Editing a minibinder against a DUF4433 domain-containing protein

The target is a DUF4433 domain-containing protein from Hyphomicrobiales.

Target sequence: MPIPAQPKIYHIVHVDNLASIVKDGFLWPDAVMVKRQGAAVIGNNEIKMDRLHLPVDCHPGTCVGDYVPFYLCPRSVMLYVISKRNNPNVPYRDGQGPVVHLMADMREVVEWASRIERKWAFTDINAANRAADFYDDLARLDQLNWDAITTRQWMSCRDHKMAEFLMHEGFPWKLIRGIGVQSEKIGARAMAAFGANTHRPPVRVKREWYY

Starting binder sequence: MTNEEFQKKFEFLKELREKYGVEDVISLEEFIFFMDSKDPLDFEEIEEFYLKRLEKYKKKIKKQ

Co-folded model of the target and the binder:
Amino acid sequence: MPIPAQPKIYHIVHVDNLASIVKDGFLWPDAVMVKRQGAAVIGNNEIKMDRLHLPVDCHPGTCVGDYVPFYLCPRSVMLYVISKRNNPNVPYRDGQGPVVHLMADMREVVEWASRIERKWAFTDINAANRAADFYDDLARLDQLNWDAITTRQWMSCRDHKMAEFLMHEGFPWKLIRGIGVQSEKIGARAMAAFGANTHRPPVRVKREWYY
Amino acid sequence: MTNEEFQKKFEFLKELREKYGVEDVISLEEFIFFMDSKDPLDFEEIEEFYLKRLEKYKKKIKKQ
Repeated sequence: MPIPAQPKIYHIVHVDNLASIVKDGFLWPDAVMVKRQGAAVIGNNEIKMDRLHLPVDCHPGTCVGDYVPFYLCPRSVMLYVISKRNNPNVPYRDGQGPVVHLMADMREVVEWASRIERKWAFTDINAANRAADFYDDLARLDQLNWDAITTRQWMSCRDHKMAEFLMHEGFPWKLIRGIGVQSEKIGARAMAAFGANTHRPPVRVKREWYY
Repeated sequence: MTNEEFQKKFEFLKELREKYGVEDVISLEEFIFFMDSKDPLDFEEIEEFYLKRLEKYKKKIKKQ
């Protein structure tokens, strides 16, 4: 499978968390977010706590939970779990509708990170898996299963769809280039969260990014 | 799947971890996803997947 010419990375959050991201100017890693009061939680806190102790092989002394994580596709595995509303290990029950996709351009992000010597990595499978390979070189994008990442029918390749991009310490808001939402109602709420901020990425209804 | 079915498979995963001595070759996130899919893994498929990941892990640590 050919590597996409312009690979994108996607971070999902509840729309109610967007205002604080815009105000702070950054998306924060789990190490920061697990201590915050009032943030809407859409995932599993035990998974987040585990990540705080898992090493990132190509950056010794750092842990997966110190990085802001992105999937390499919209319509992620975790979004599927959220859309079903019935997993006993995911207490969030409001479904995928309030969840927005924050999109960035992987090559632009890496160019920025390199300029300021910010650590980054990507993985070939879920970053919490001990068998994950960690790469800090875009020449290794051919190690990923791009068929699995891009397919809508992922049942036979579920493990490789969970590949991640990781940014150490924080991910700047200014590098978010688009926001995908399921509905116009949530799109309006996302736009309202920008306030007076001068960085206002396009907000688009992207129903094909949802289950 | 029912909570009972989930717990039986989760206990099976714990048994695999004890048997082979390596944790997290199926992460909690992956396990949750696999069991909530349209085609959840049965016991044989869980072990087959576990062994595939264990072999990947062994290759990874040999390179180190």

Every structure and every effect on binding described here is computed, not measured.

Round 1 makes the binder edits Glu30→Gln, Asp39→Leu, Phe49→Met and Arg53→Lys. Glu30 lies against the target's Asn126, Asn129 and Met162, and Asp39 has a backbone hydrogen bond to target Arg158. Phe49 and Arg53 both meet target Asp159, the arginine through a salt bridge. The variant ranks far worse. It has no reliable placement on the target, so its contacts cannot be read and no single edit can be blamed.

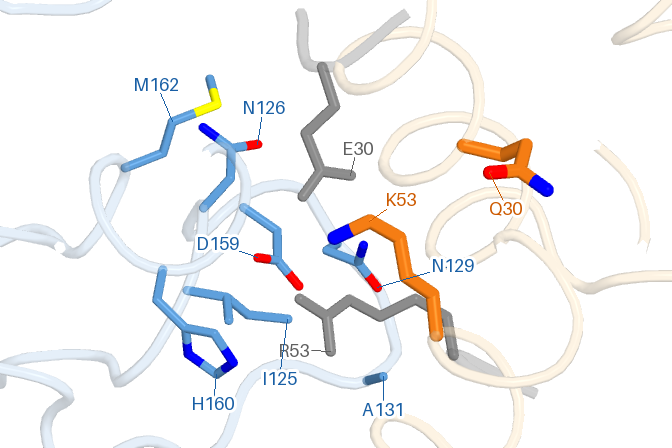
Glu30→Gln and Arg53→Lys, overlaid on the parent's pose near target Asn126, Asn129 and Asp159, with old side chains gray, new ones orange and target residues blue. Here and below, any dashes link polar atoms that lie close in one sampled model; the text counts only contacts that most of the models share.

Round 2 tries Ser37→Val, Lys38→Gly, Asp39→Glu and Lys60→Glu. The binder's loop residues Ser37 and Asp39 hydrogen-bond to target Arg158, Lys38 grazes target Tyr80 and Met155, and Lys60 pairs with target Asp57. The combination is computed to be strongly unfavorable. Again the binding mode is uncertain. Losing the serine hydroxyl and turning an acid toward Asp57 are both plausible costs.

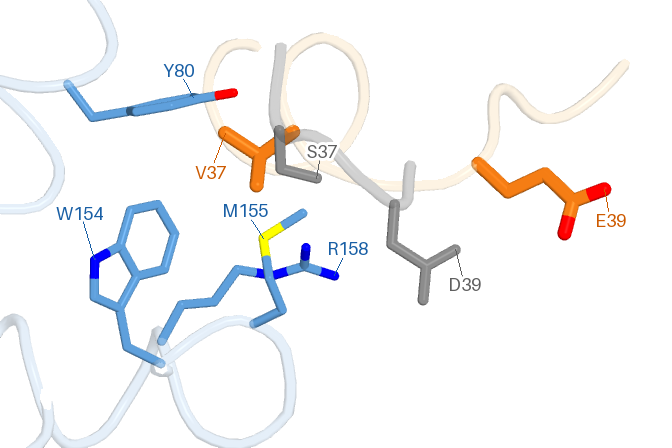
Ser37→Val and Asp39→Glu beside target Tyr80, Trp154, Met155 and Arg158.

Round 3 combines Phe6→Leu, Glu30→Leu, Phe33→Leu and Phe49→Met. Phe6 brushes target Asn89, Glu30 hydrogen-bonds to target Asn129, Phe33 rests on target Val77, Val81, Trp154 and Arg158, and Phe49 meets target Asp159. This design is predicted to bind much more weakly. The model cannot dock it convincingly, which leaves the cause open, although leucine cannot make the side-chain hydrogen bonds available to Glu30.

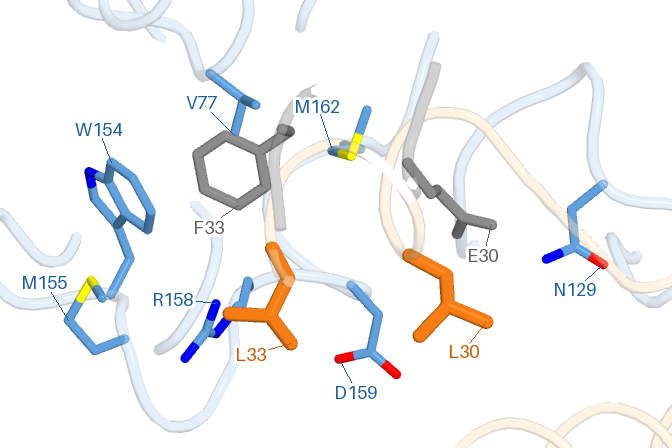
Phe33→Leu and Glu30→Leu, overlaid on the parent's pose near target Val77, Asn129, Trp154 and Met162.

Round 4 makes one edit, Lys38→Asp, at a loop position that only skims target Tyr80 and Met155. The modelled interface improves greatly, and this becomes the parent sequence. The contacts do not explain the gain: Asp38 merely grazes Met155, and binder Val25 and Glu30 lose their hydrogen bonds to target Asn129. Charge is a likely reason, since this part of the target carries Lys84 and Arg158 and should suit an acid better than a lysine.

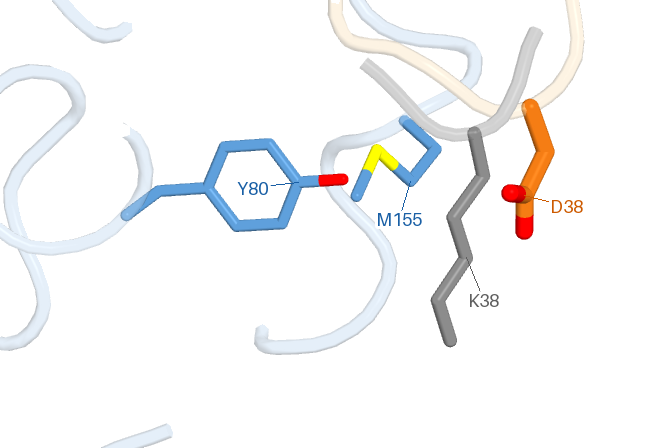
Lys38→Asp beside target Tyr80 and Met155.

Round 5 brings Asn3→Phe, Val25→Ala, Phe33→Leu and Lys56→Arg. Asn3 sits on target Pro88, Val25 lightly touches target Asn129 and Ala131, Phe33 contacts target Val77, Trp154 and Met162, and Lys56 forms salt bridges with target Asp124 and Asp133. Together the edits are expected to reduce affinity sharply. Arg56 keeps the salt bridges, but Phe3 finds no lasting contact, and Leu33 trades Trp154 for target Met78 and Val81. Binder Asp24 loses its backbone bond to target Arg130, and Glu29 and Glu30 leave Met162, so a shift in the binder's seating may be responsible.

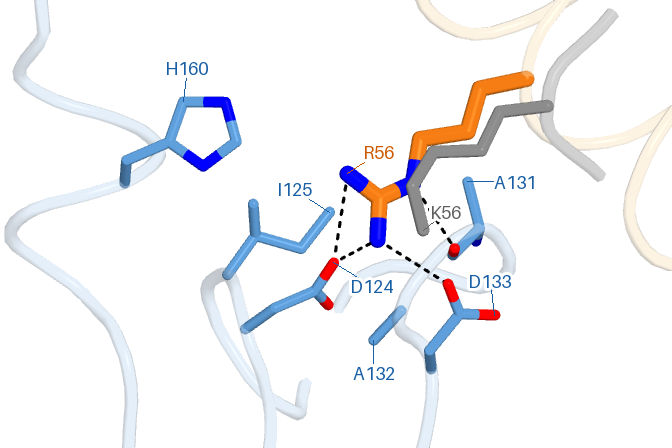
Lys56→Arg with target Asp124, Ile125, Ala131 and Asp133.

Round 6 introduces Glu23→Ser, Phe33→Ala, Phe34→Tyr and Arg53→Asn. Glu23 is just within reach of target Arg130, Phe33 lies on target Val77, Trp154 and Met162, Phe34 lies on target Arg158 and Asp159, and Arg53 pairs with that aspartate. The design ranks better and becomes the parent sequence, carrying Asp38 with it. Tyr34 hydrogen-bonds to the backbone of Asp159, and binder Val25 and Glu30 recover their bonds to target Asn129. Ser23, Ala33 and Asn53 make only faint contact. The added hydroxyl and reduced bulk may let the helix settle better, though the edits cannot be credited separately.

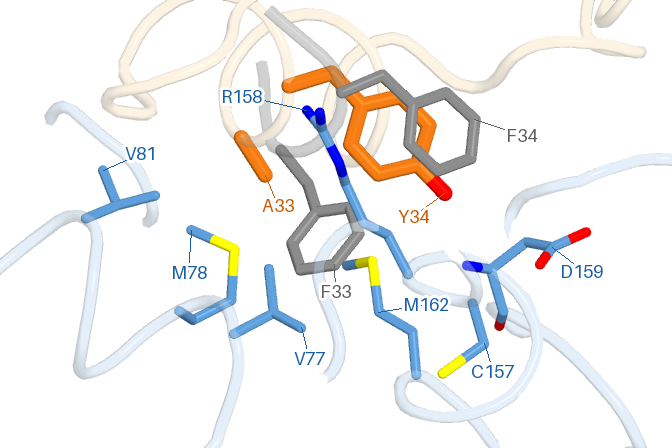
Phe33→Ala and Phe34→Tyr with target Val77, Val81, Arg158 and Asp159.

Round 7 tests Glu30→Thr, Phe49→Arg, Tyr57→Trp and Gln64→Tyr. Glu30 spans target Asn126, Asn129 and Met162, Phe49 meets target Asp159, binder Tyr57 covers target Arg130 and Ala131, and Gln64 hydrogen-bonds to target Asp57. The modelled interface deteriorates badly. Trp57 keeps the tyrosine's packing, but Thr30 retains only the Asn129 bond, Arg49 hardly reaches Asp159, and Tyr64 has no stable partner. The accumulated losses probably account for the decline.

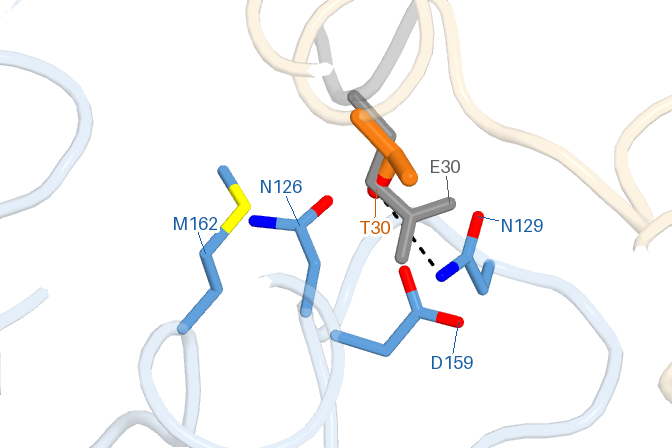
Glu30→Thr with target Asn126, Asn129, Asp159 and Met162.

Round 8 pairs Glu29→Ser with Lys56→Met. Glu29 forms a salt bridge with target Arg51 and hydrogen bonds with target Tyr71 and Asn126, while Lys56 bridges target Asp124 and Asp133. Much weaker binding is predicted. Ser29 makes only glancing contacts, and Met56 simply rests on target Ala131. Both positions lose their charged partners, which likely outweighs any relief from removing an acid near target Glu164.

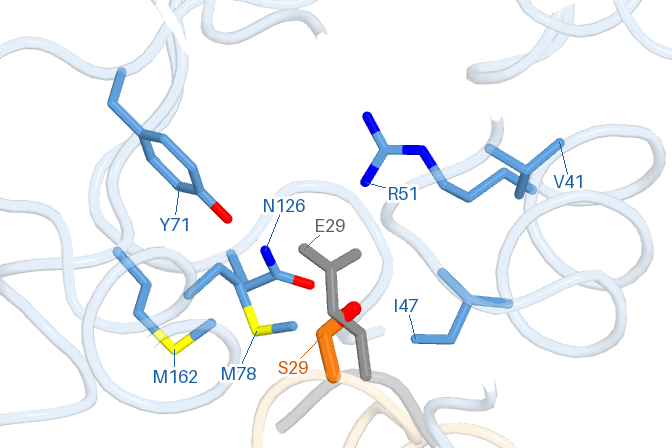
Glu29→Ser with target Ile47, Arg51, Tyr71 and Asn126.

Round 9 makes Ala33→Thr and Tyr57→Arg. Ala33 sits lightly by target Val77, Met78 and Val81, and Tyr57 lies over target Arg130 and Ala131. The pair ranks far worse than the parent sequence. Thr33 presses more closely on the same nonpolar residues. Arg57 gains a hydrogen bond to the backbone of Arg130 but brings like charges together. That repulsion may be the cost, as may a polar, β-branched residue within the helix.

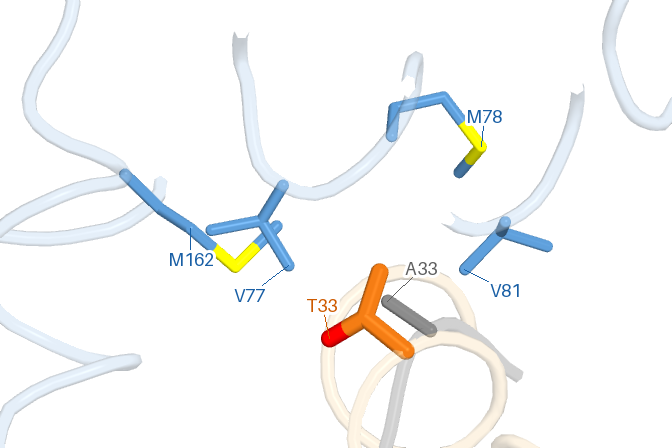
Ala33→Thr with target Val77, Met78, Val81 and Met162.

Round 10 applies Asp36→Leu, Asp38→Lys, Asp39→Gln and Lys52→His. Asp36 grazes target Val81 and Lys84, and Asp38 by now hydrogen-bonds to target Tyr80 and pairs with Lys84. Asp39 has its backbone bond to target Arg158, and Lys52 pairs with target Asp159. The set is computed to be highly unfavorable. Leu36 gains packing, but Lys38 touches only target Met155, Gln39 and His52 disengage, and binder Tyr34 and Ser37 lose hydrogen bonds. This fits round 4, which suggests that the loop benefits from negative charge.

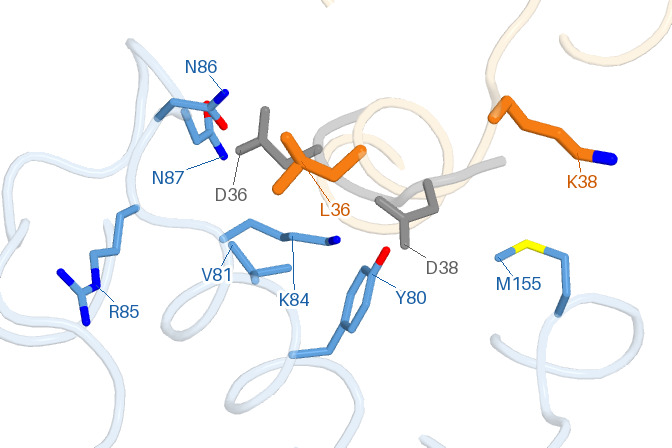
Asp36→Leu and Asp38→Lys with target Tyr80, Val81, Lys84 and Met155.

Round 11 tries Ser27→Glu and Glu29→Val. Both original residues hydrogen-bond to target Asn126, and Glu29 also engages target Arg51 and Tyr71. A large drop in affinity is expected. Glu27 touches Asn126 without the hydrogen bond, and Val29 packs among target Ile47, Met78, Val81 and Met162. Nonpolar contact apparently does not make up for the lost polar network.

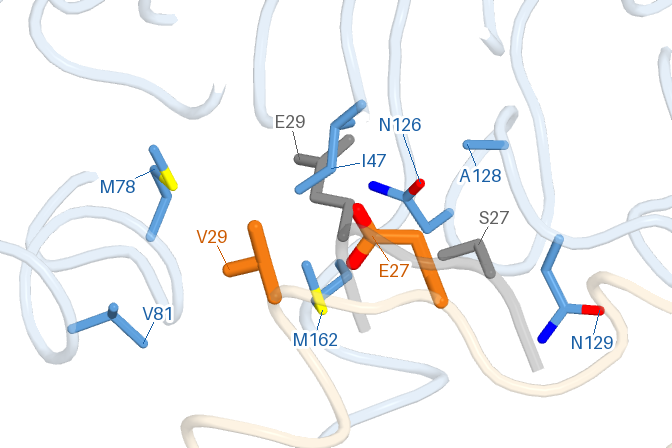
Glu29→Val and Ser27→Glu with target Ile47, Met78, Asn126 and Met162.

Round 12 combines Glu30→Asn and Ile32→Met. Glu30 contacts target Asn126, Asn129 and Met162, and Ile32 leans on target Ile47. The variant ranks worse. Met32 reaches further, to target Asn44, Asn87 and Asn89, but Asn30 keeps only the Asn129 bond, and binder Lys52 loses its salt bridge to target Asp159. As with threonine, the side chain at position 30 may be too short.

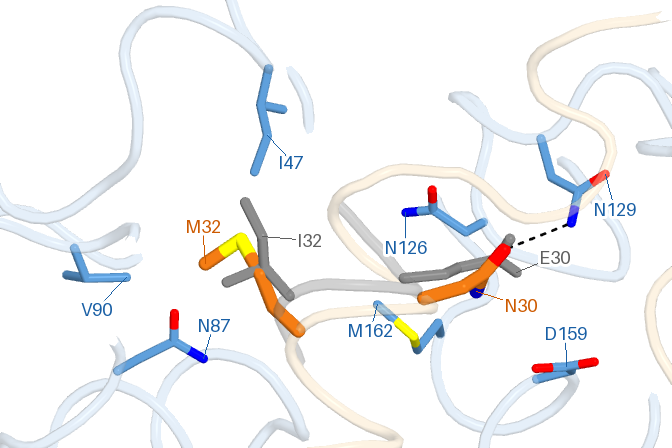
Ile32→Met and Glu30→Asn with target Ile47, Asn87, Asn126 and Asn129.

Round 13 makes Ile32→Thr and Asp36→Asn. Ile32 contacts target Ile47, while Asp36 sits at the fringe of target Val81 and Lys84. The design is predicted to bind far more weakly. No dependable complex emerges to show why, though threonine would offer Ile47 less nonpolar surface.

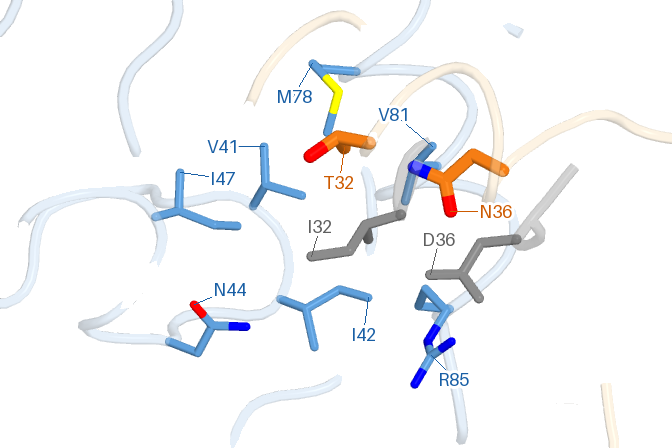
Ile32→Thr and Asp36→Asn, overlaid on the parent's pose near target Asn44, Ile47 and Val81.

Round 14 brings Ser23→Met, Val25→Ala, Ala33→Leu and Asp38→Lys. Ser23 skims target Arg130, Val25 bonds through its backbone to target Asn129, Ala33 lightly meets target Val77, Met78 and Val81, and Asp38 engages target Tyr80 and Lys84. The modelled interface deteriorates severely. Met23 grazes target Asp50, Ala25 keeps the backbone bond, and Leu33 packs against target Val77, Trp154 and Arg158. Lys38 has no consistent contact and, given round 4, is the leading suspect.

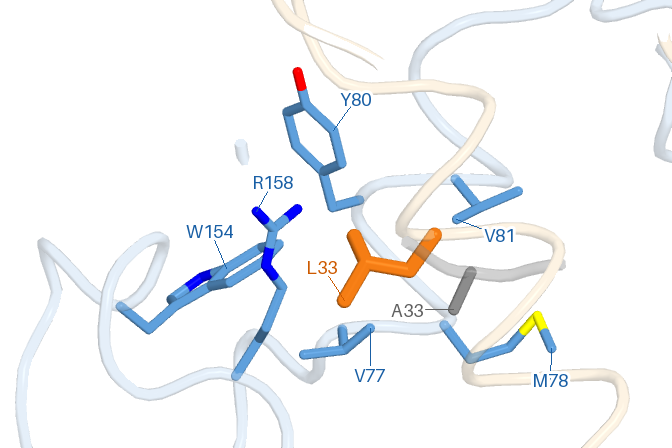
Ala33→Leu with target Val77, Val81, Trp154 and Arg158.

Round 15 tests Lys56→Arg alone. The lysine pairs with target Asp124 and Asp133 and hydrogen-bonds to the backbone of target Ala131. Predicted binding is about the same, and the parent sequence keeps its lysine. Arginine reproduces these interactions, so either positive side chain seems to serve, and the decline in round 5 probably came from the other edits.

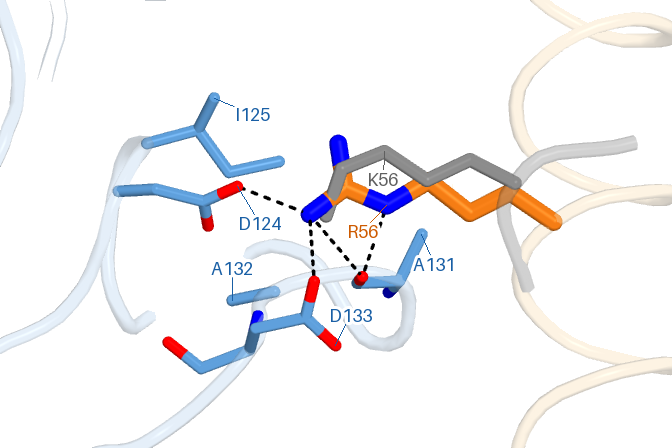
Lys56→Arg with target Asp124, Ala131 and Asp133.

Round 16 pairs Asp24→Asn with Asp36→Ser. Asp24 makes a backbone hydrogen bond with target Arg130 but lies near the like charge of target Asp50, and Asp36 only brushes target Val81 and Lys84. The edits are expected to enhance affinity, and both are kept. Asn24 holds the backbone bond, hydrogen-bonds to Asp50 and touches target Leu54. Ser36 packs against Val81 and hydrogen-bonds to target Asn87. Replacing a repulsion with a hydrogen bond is a likely benefit, but either edit could supply the gain.

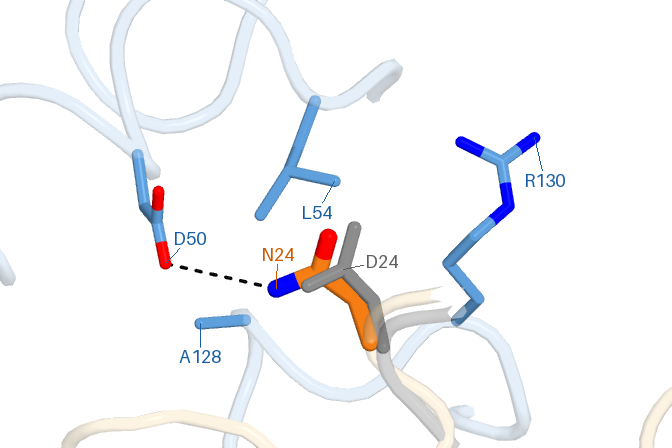
Asp24→Asn with target Asp50, Leu54, Ala128 and Arg130.

The round 16 design is the best overall. It ranks far better than the start, has a confidently predicted interface, and carries Glu23→Ser, Asp24→Asn, Phe33→Ala, Phe34→Tyr, Asp36→Ser, Lys38→Asp and Arg53→Asn.

Final binder sequence: MTNEEFQKKFEFLKELREKYGVSNVISLEEFIAYMSSDDPLDFEEIEEFYLKNLEKYKKKIKKQ

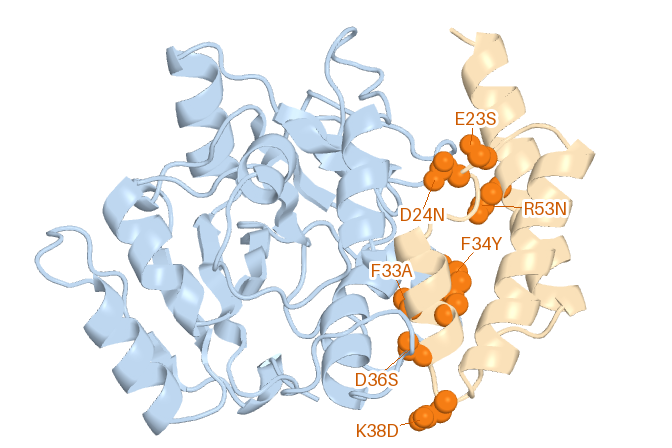
The final complex, with the target pale blue, the binder pale orange and side chains that differ from the start as orange spheres.

The predictions favor a binder that matches this target's charges site by site. The clearest preference is for aspartate at binder position 38, near target Tyr80 and Lys84. The other preferences rest mostly on combined edits and are less certain. Along the binder's second helix, they are Glu29 for target Arg51, Tyr71 and Asn126, Glu30 to reach target Asn126, Asn129 and Met162, and nonpolar Ile32 against target Ile47. Further along come a small Ala33, Tyr34 to bond with the backbone of target Asp159, and Ser36 for target Asn87.

In the binder's loops, the models favor neutral Asn24 beside target Asp50, with Ser27 and Ser37 bonding to target Asn126 and Arg158. On the third helix they favor lysine or arginine at 56 for target Asp124 and Asp133, Tyr57 over target Arg130, and lysines at 52 and 60 for target Asp159 and Asp57. They argue against lysine at 38, arginine at 57, shortening either central glutamate, and giving up salt bridges or hydrogen bonds for extra nonpolar packing.